# Interface mutations in a nanobody designed against PilP

The starting design is a 114-residue nanobody modelled against strands and loops of the type IV pilus biogenesis protein PilP from Eubacteriales. All structures and effects on binding are computed rather than measured.

Target sequence, possibly a single domain: MTKRMKLLMLTLGVLAVGTSAYAAKGDAGSSNDPLVTKSYVDSQIASVSGGGSTAKLESKLAAQEEMISVLTQEINALKQQSSSSYTVVTVPQGSSIVGAQGTEIIVRSGNGLVLASQGGGLQDMTEGTDLLAGSEVPKYHLVIVPREDGRGILATKDLIVMVRGGYNIQ

Starting nanobody: QVQLQESGGGLVQAGGSLRLSCAASGSTISDSFAGWYRQAPGKQREFVAISYEGVTDYAGSVKGRFTISRDNAKNTVYLQMNSLEPEDTAVYYCNVKNAGSNYWGQGTQVTVSA

Here is the predicted structure of the unmutated complex.
């Protein structure tokens, strides 16, 4: 009895245990349910729970796993929705690009000066410094607009920038 | 609310000089970008000059001929235009901007005859 249970536990331990719900529906281990053998789960629960309440614990576990699966899907959808690429934008000489909070700007060519607010200027993440009002924005630096209060870059020569996030040309 | 009033435009012969003034009222402009832009008939408004706390920059077409300056005590921005060419004919606009504010004057006509 004990040797056979150890052998079953070892055998199940070698089986590919399903992961969290990744895939579409179908069979056991369907889209919203990890590939886990029922025998393994029942064995682990029985060793902890001690019997009659195991069905309730299995129900609660399944509900929690379903909630985790739903939340994971929502997190992945939000990541995909918030994931964007850089857009190439031309800022004509004398115009400005004004960014939303957290907008990333990389100057590729041209020349621009920092439009700062009373709350400050832009953040140069590449150099690890603040860019103050009227400073030249270095080429190929990752620059962040820290707040949406009209900050940005005034083009003194036609700018070509890469932008990720909200912006307006003024 | 900032109001900008340009003056000093007019008719001048090629090679001549003009000095434009832009008087600001309603707020001080000492902490602002102050600049000049121009718009010729049928063209888009183009950059001429900008000034911020002693830093100046110019469009390539006017560099060496035009000089932007300001008098913060008078709350006024100037554009000295020398060696004027017929291609400088335009309405010249004063602009004062910071993050969150962008003010324009009504413009002053500059006409350069050959």
């Amino acid at each position: 009895m004990t040797k056979r249970m150890k052998l079953l536990m070892l055998t199940l331990g070698v089986l590919a245990v399903g992961t969290s719900a990744y895939a579409a529906k179908g069979d056991a281990g369907s889209s919203n349910d990890p590939l886990v053998t029922k025998s393994y789960v029942d064995s682990q629960i029985a060793s902890v729970s001690g019997g009659g309440s195991t069905a309730k614990l299995e129900s609660k576990l399944a509900a929690q796993e379903e909630m985790i699966s739903v939340l994971t899907q929502e997190i992945n959808a939000l990541k995909q929705q918030s994931s964007s690429s850089y857009t190439v934008v031309t800022v004509p000489q004398g115009s400005s690009i004004v960014g939303a909070q957290g907008t990333e700007i990389i100057v590729r060519s041209g020349n621009g000066l920092v439009l700062a607010s009373q709350g400050g200027g832009l953040q140069d993440m590449t150099e690890g410094t603040d860019l103050l009002a009227g400073s030249e924005v270095p080429k190929y630096h990752l620059v962040i607009v820290p707040r949406e209060d009209g900050r940005g870059i005034l083009a003194t020569k036609d700018l070509i920038v890469m932008v990720r996030g909200g912006y307006n040309i003024q | 609310q900032v109001q900008l009033q340009e003056s000093g435009g007019g008719l001048v012969q090629a090679g001549g000089s003009l000095r434009l003034s832009c008087a600001a009222s309603g707020s001080t402009i000492s902490d602002s970008f102050a600049g000049w832009y121009r718009q010729a008939p049928g063209k888009q408004r183009e950059f001429v000059a900008i000034s911020y706390e002693g830093v100046t920059d110019y469009a390539g077409s006017v560099k060496g001929r035009f000089t932007i300056s300001r008098d913060n005590a008078k709350n006024t921005v100037y554009l000295q235009m020398n060696s004027l060419e017929p291609e400088d004919t335009a309405v010249y606009y004063c602009n004062v901007k910071n993050a969150g504010s962008n003010y324009w004057g009504q413009g002053t006509q500059v006409t350069v005859s050959a």

Numbering is sequential along each chain. Nanobody F33, in CDR1, rests on PilP L113, V114, L115 and G134. In CDR2, I50 meets target L154, Y52 covers A133 and G134, and D57 hydrogen-bonds to T156. In CDR3, K97 also meets L154, while A99 forms a backbone-to-backbone hydrogen bond with target A116. Framework Y37 hydrogen-bonds to the backbone of PilP G94, and F47 lies against Q93 and G94.

Each candidate is compared with the parent sequence, the best design so far. All mutations are in the nanobody.

## I50F/Y52W/Y58F

In CDR2, I50 contacts PilP L154, Y52 covers A133 and G134, and Y58 grazes Q93. The candidate greatly underperforms in silico and has no reliable pose. The larger rings at 50 and 52 may crowd the interface.

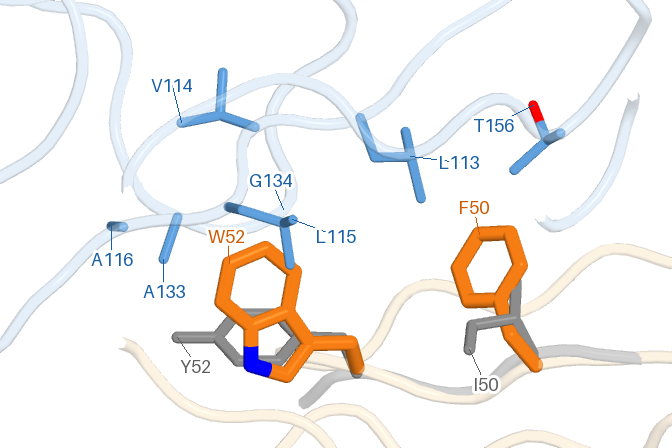
I50F and Y52W overlaid on the parent pose, with old side chains gray, new ones orange and target residues, including L113, A133 and G134, blue. Throughout, dashed lines are the polar contacts of just the one model drawn; only those that persist from model to model count as bonds in the text.

## Y58F/K97F/G100A

K97 lies against target L154, while Y58 brushes Q93 and G100 skims D149 and G150. The calculation strongly disfavors this combination. Its placement is uncertain, so contacts cannot identify the cause.

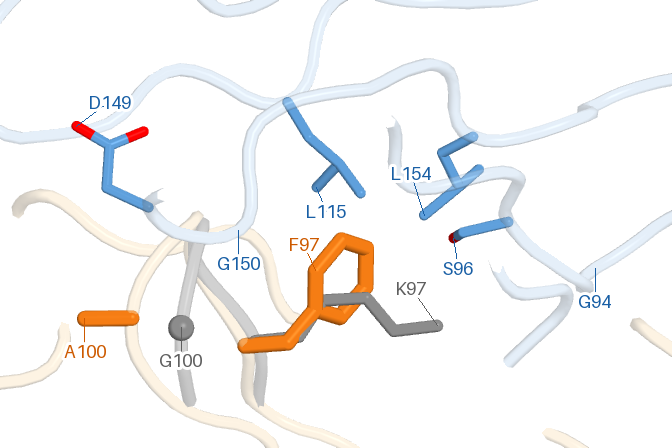
K97F and G100A overlaid on the parent pose near PilP S96, D149, G150 and L154.

## F33W

F33 sits on the hydrophobic L113–L115 stretch of PilP. With tryptophan here, the nanobody is predicted to bind far more weakly. W33 instead meets target G94, S95 and L154. Although I50 and Y52 gain contacts, K97 leaves L154 and A99 loses its bond to A116, suggesting that the larger ring displaces the binder.

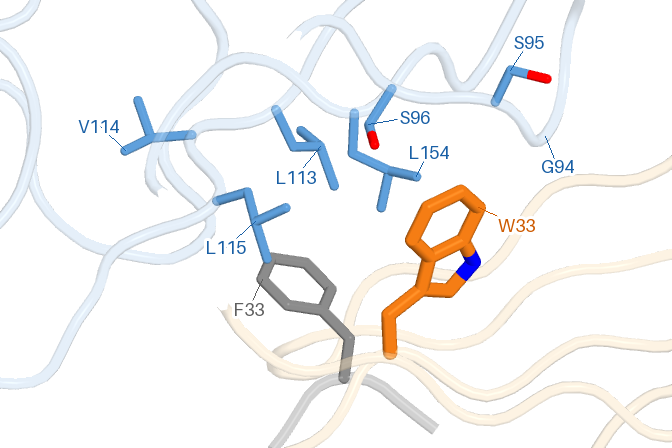
F33W with PilP G94, S95, L113–L115 and L154.

## F33L

Leucine replaces the same ring on target L113–L115. This candidate also underperforms badly in silico, and cannot be placed with confidence. Hydrophobicity alone seems insufficient, and the site probably suits the size and flat shape of phenylalanine.

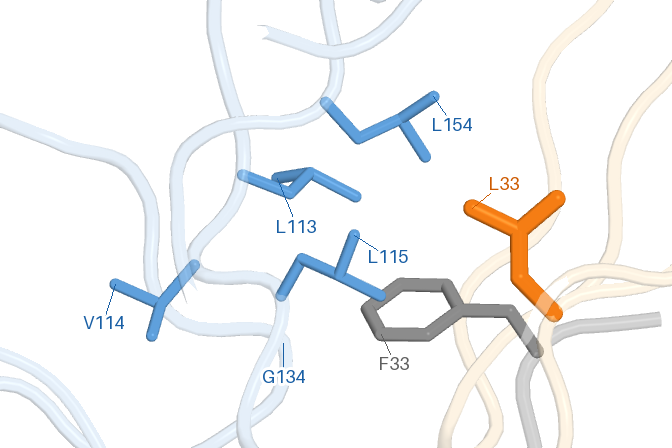
F33L with PilP L113–L115, G134 and L154.

## Y52M/A59E/G100L

Y52 covers target A133 and G134, whereas A59 only grazes Q93, and G100 skims D149 and G150. Weaker binding is predicted. M52 keeps both partners and V55 gains target L113, but E59 and L100 remain marginal and A99 loses R151. The new side chains may offer too little to offset that loss and the removal of an aromatic ring.

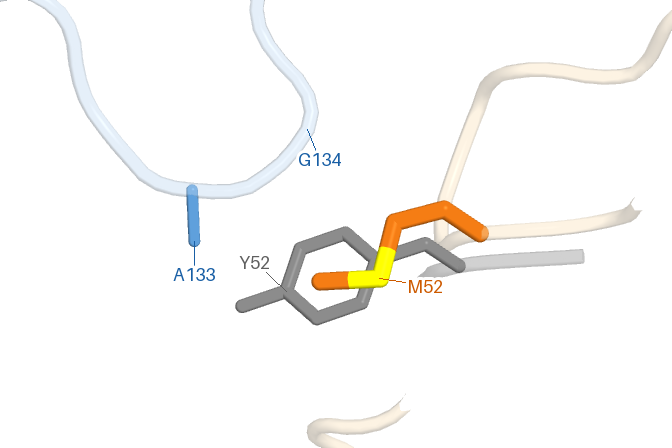
Y52M beside PilP A133 and G134.

## Y52W/A99F/G100R

Besides bonding to target A116, A99 nestles among S117, G150 and R151. Neighboring G100 skims D149 and G150, and Y52 covers A133 and G134. Enlarging all three is heavily disfavored by the calculation. No dependable pose emerges, though crowding around position 99 is plausible.

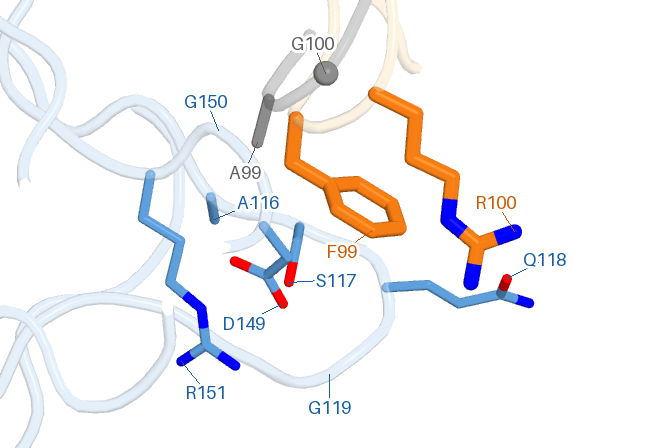
A99F and G100R overlaid on the parent pose near PilP A116–G119 and D149–R151.

## Y52L/D57Y/Y58W

D57 hydrogen-bonds to target T156, Y52 contacts A133 and G134, and Y58 brushes Q93. The candidate underperforms in silico. Y57 touches L113 and T156 without the hydrogen bond, L52 retains only A133, and W58 stays peripheral. The added packing apparently fails to repay these losses.

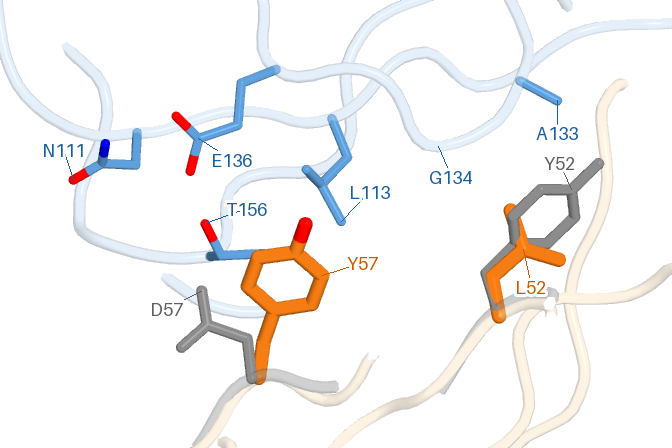
D57Y and Y52L with PilP L113, A133, G134 and T156.

## D57E/Y58S/A99T

D57 and A99 hydrogen-bond to target T156 and A116, respectively, and Y58 lightly touches Q93. The predicted result is much weaker binding. E57 forms a salt bridge with PilP K157, but T99 loses the backbone bond and contacts only S117. Branched threonine probably fits poorly between the target loops, although its effect is not isolated.

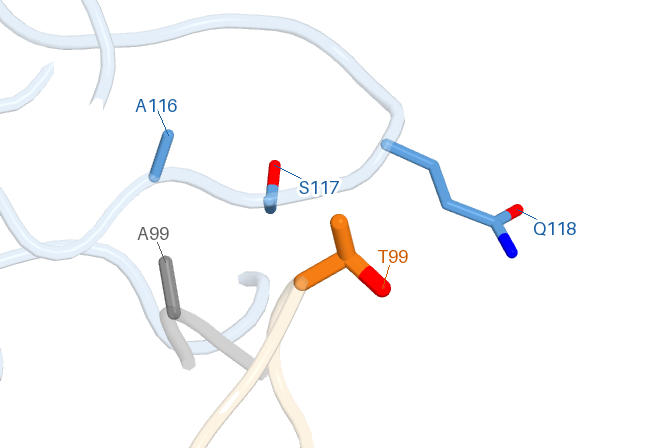
A99T near PilP A116–Q118, with the parent overlaid on the candidate's pose.

## D57N/A99Y/G100K

These mutations again alter the partners of target T156 and A116, along with the glycine near D149 and G150. The calculation disfavors them by a wide margin and yields no trustworthy pose. This is consistent with limited room at 99, though the added net positive charge could also matter.

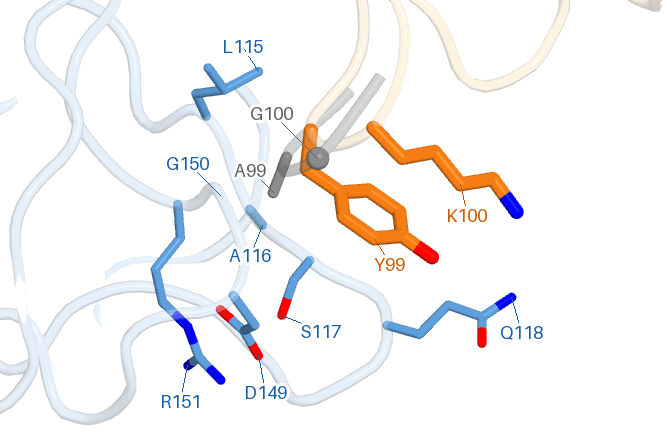
A99Y and G100K with PilP A116–Q118 and D149–R151.

## G100E

G100, in CDR3, makes only glancing contact with target D149 and G150. The glutamate variant outperforms in silico and becomes the parent sequence. E100 lies against PilP S117 and hydrogen-bonds to the Q118 backbone. K97 gains a bond to target S96, while A99 loses R151. The carboxylate likely helps by accepting a hydrogen bond from a backbone amide, anchoring CDR3.

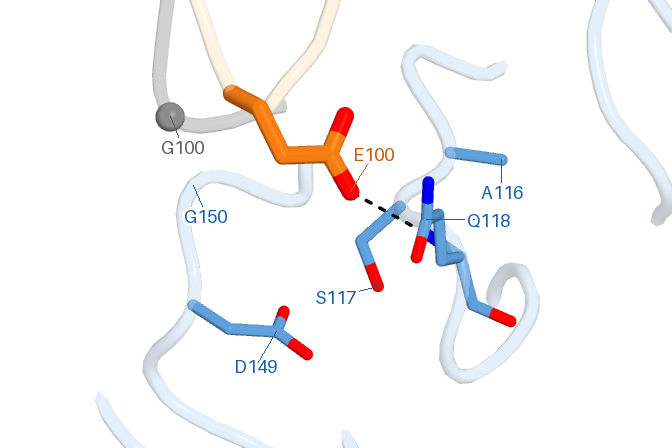
G100E with PilP S117, Q118, D149 and G150.

## F33L/V55M/Y58T

In the new parent sequence, F33 contacts target L113, L115 and L154, V55 touches L113, and Y58 makes a backbone hydrogen bond to Q93. This candidate is predicted to bind much more weakly. Its pose is unresolved, and F33L, damaging on its own earlier, may be explanation enough.

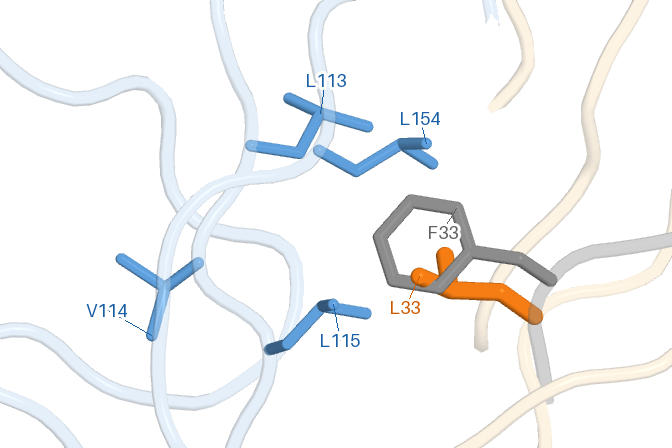
F33L with PilP L113–L115 and L154.

## D57S/K97R/N98R

D57 now touches target T156 and forms a salt bridge with K157. K97 bonds to S96 and rests on L115, which N98 grazes. The calculation favors the candidate, and all three mutations are carried forward. S57 trades the salt bridge for hydrogen bonds to PilP Q93 and the T156 backbone. R97 keeps the S96 bond and meets L154, R98 remains peripheral, and A99 regains R151. The new bonds and packing may both contribute.

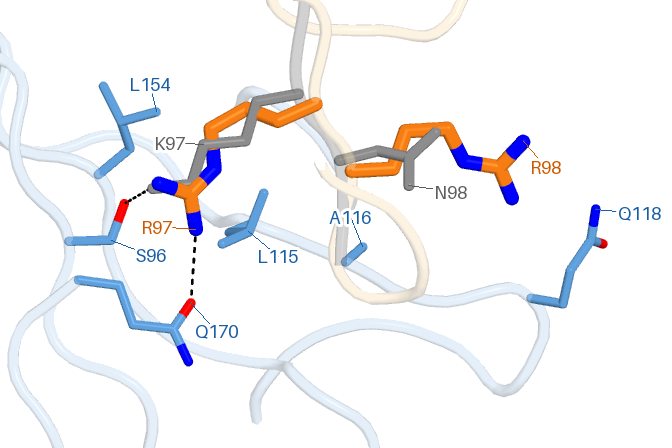
K97R and N98R with PilP S96, L115, Q118 and L154.

## S30I/D31G/V55F

S30 and D31, in CDR1, have no persistent target contact, while V55 touches PilP L113. Tighter binding is predicted, making this the parent sequence. F55 spans L113 and T156, whereas I30 and G31 remain off the interface. Broader coverage by the ring is the simplest explanation, but an effect on CDR1 shape is possible.

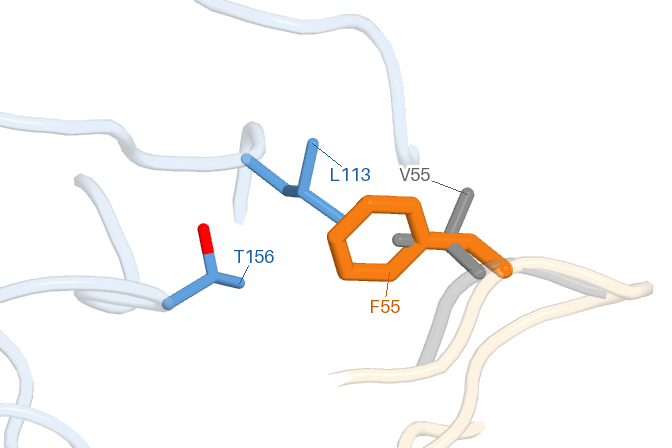
V55F beside PilP L113 and T156.

## I50Y/A99H/E100Q

I50 contacts target L154, and A99 and E100 bond to the backbones of A116 and Q118. Replacing them together underperforms severely in silico, leaving the binding mode uncertain. Histidine may crowd position 99, though the other mutations also alter established contact positions.

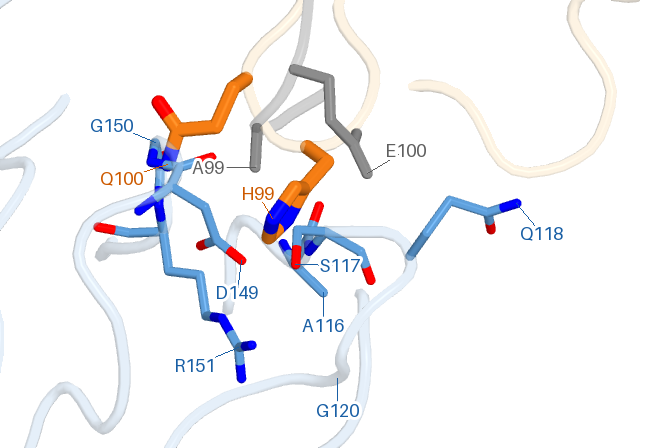
A99H and E100Q overlaid on the parent pose near PilP A116–Q118 and D149–R151.

## Y52F/G54D/S57E

Y52 covers target A133 and G134, G54 has no stable partner, and S57 bonds to Q93 and T156. The candidate is favored by the calculation and retained. F52 keeps the same contacts without a hydroxyl, and D54 stays unengaged. E57 gives up the serine's hydrogen bonds but touches T156 and forms a salt bridge with K157. That pairing may help, and its earlier appearance alongside Y58S/A99T suggests that those mutations caused that loss.

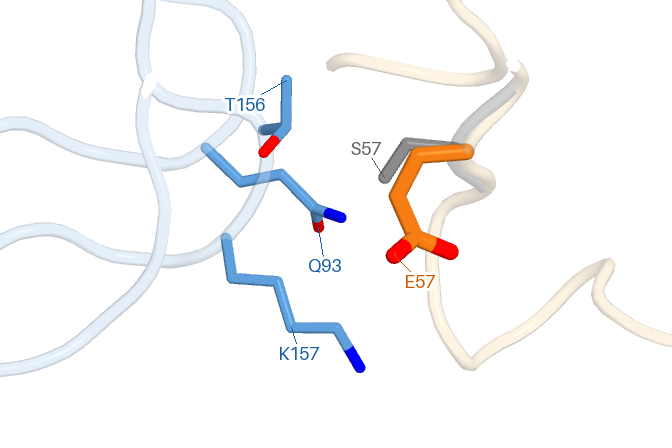
S57E with PilP Q93, T156 and K157.

## S30I/D31G/Y52F/G54D/V55F/D57E/K97R/N98R/G100E

These accumulated mutations give the best design overall, which far outperforms the start in silico and has a confidently modelled interface.

Final nanobody: QVQLQESGGGLVQAGGSLRLSCAASGSTIIGSFAGWYRQAPGKQREFVAISFEDFTEYAGSVKGRFTISRDNAKNTVYLQMNSLEPEDTAVYYCNVRRAESNYWGQGTQVTVSA

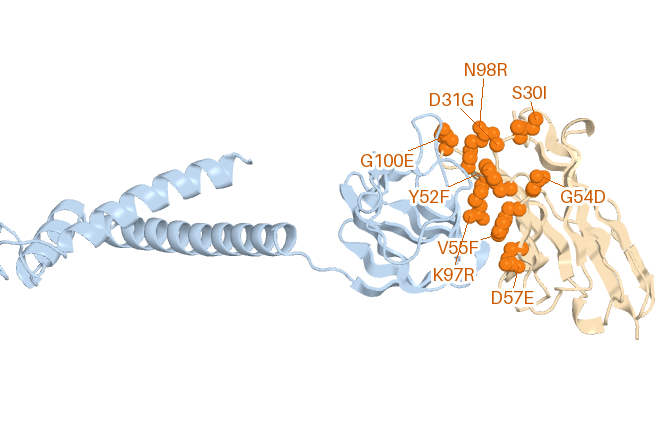
The final complex, with PilP pale blue, the nanobody pale orange and side chains that differ from the start as orange spheres.

The predictions favor hydrophobic coverage of PilP L113, L115 and L154 by nanobody F33, I50 and F55, with a phenyl ring at 52 over target A133 and G134. Around this core they favor polar partners: E57 for target K157, R97 for S96 and E100 for the Q118 backbone. A small residue at 99 preserves the backbone bond to A116, while Y37, F47 and Y58 hold the target's Q93–G94 segment.

The calculations argue against tryptophan or leucine at 33 and, less directly, against enlarging A99, placing aromatics at 50 or replacing Y58. Only F33W, F33L and G100E are tested alone, so the other preferences are inferred from combinations.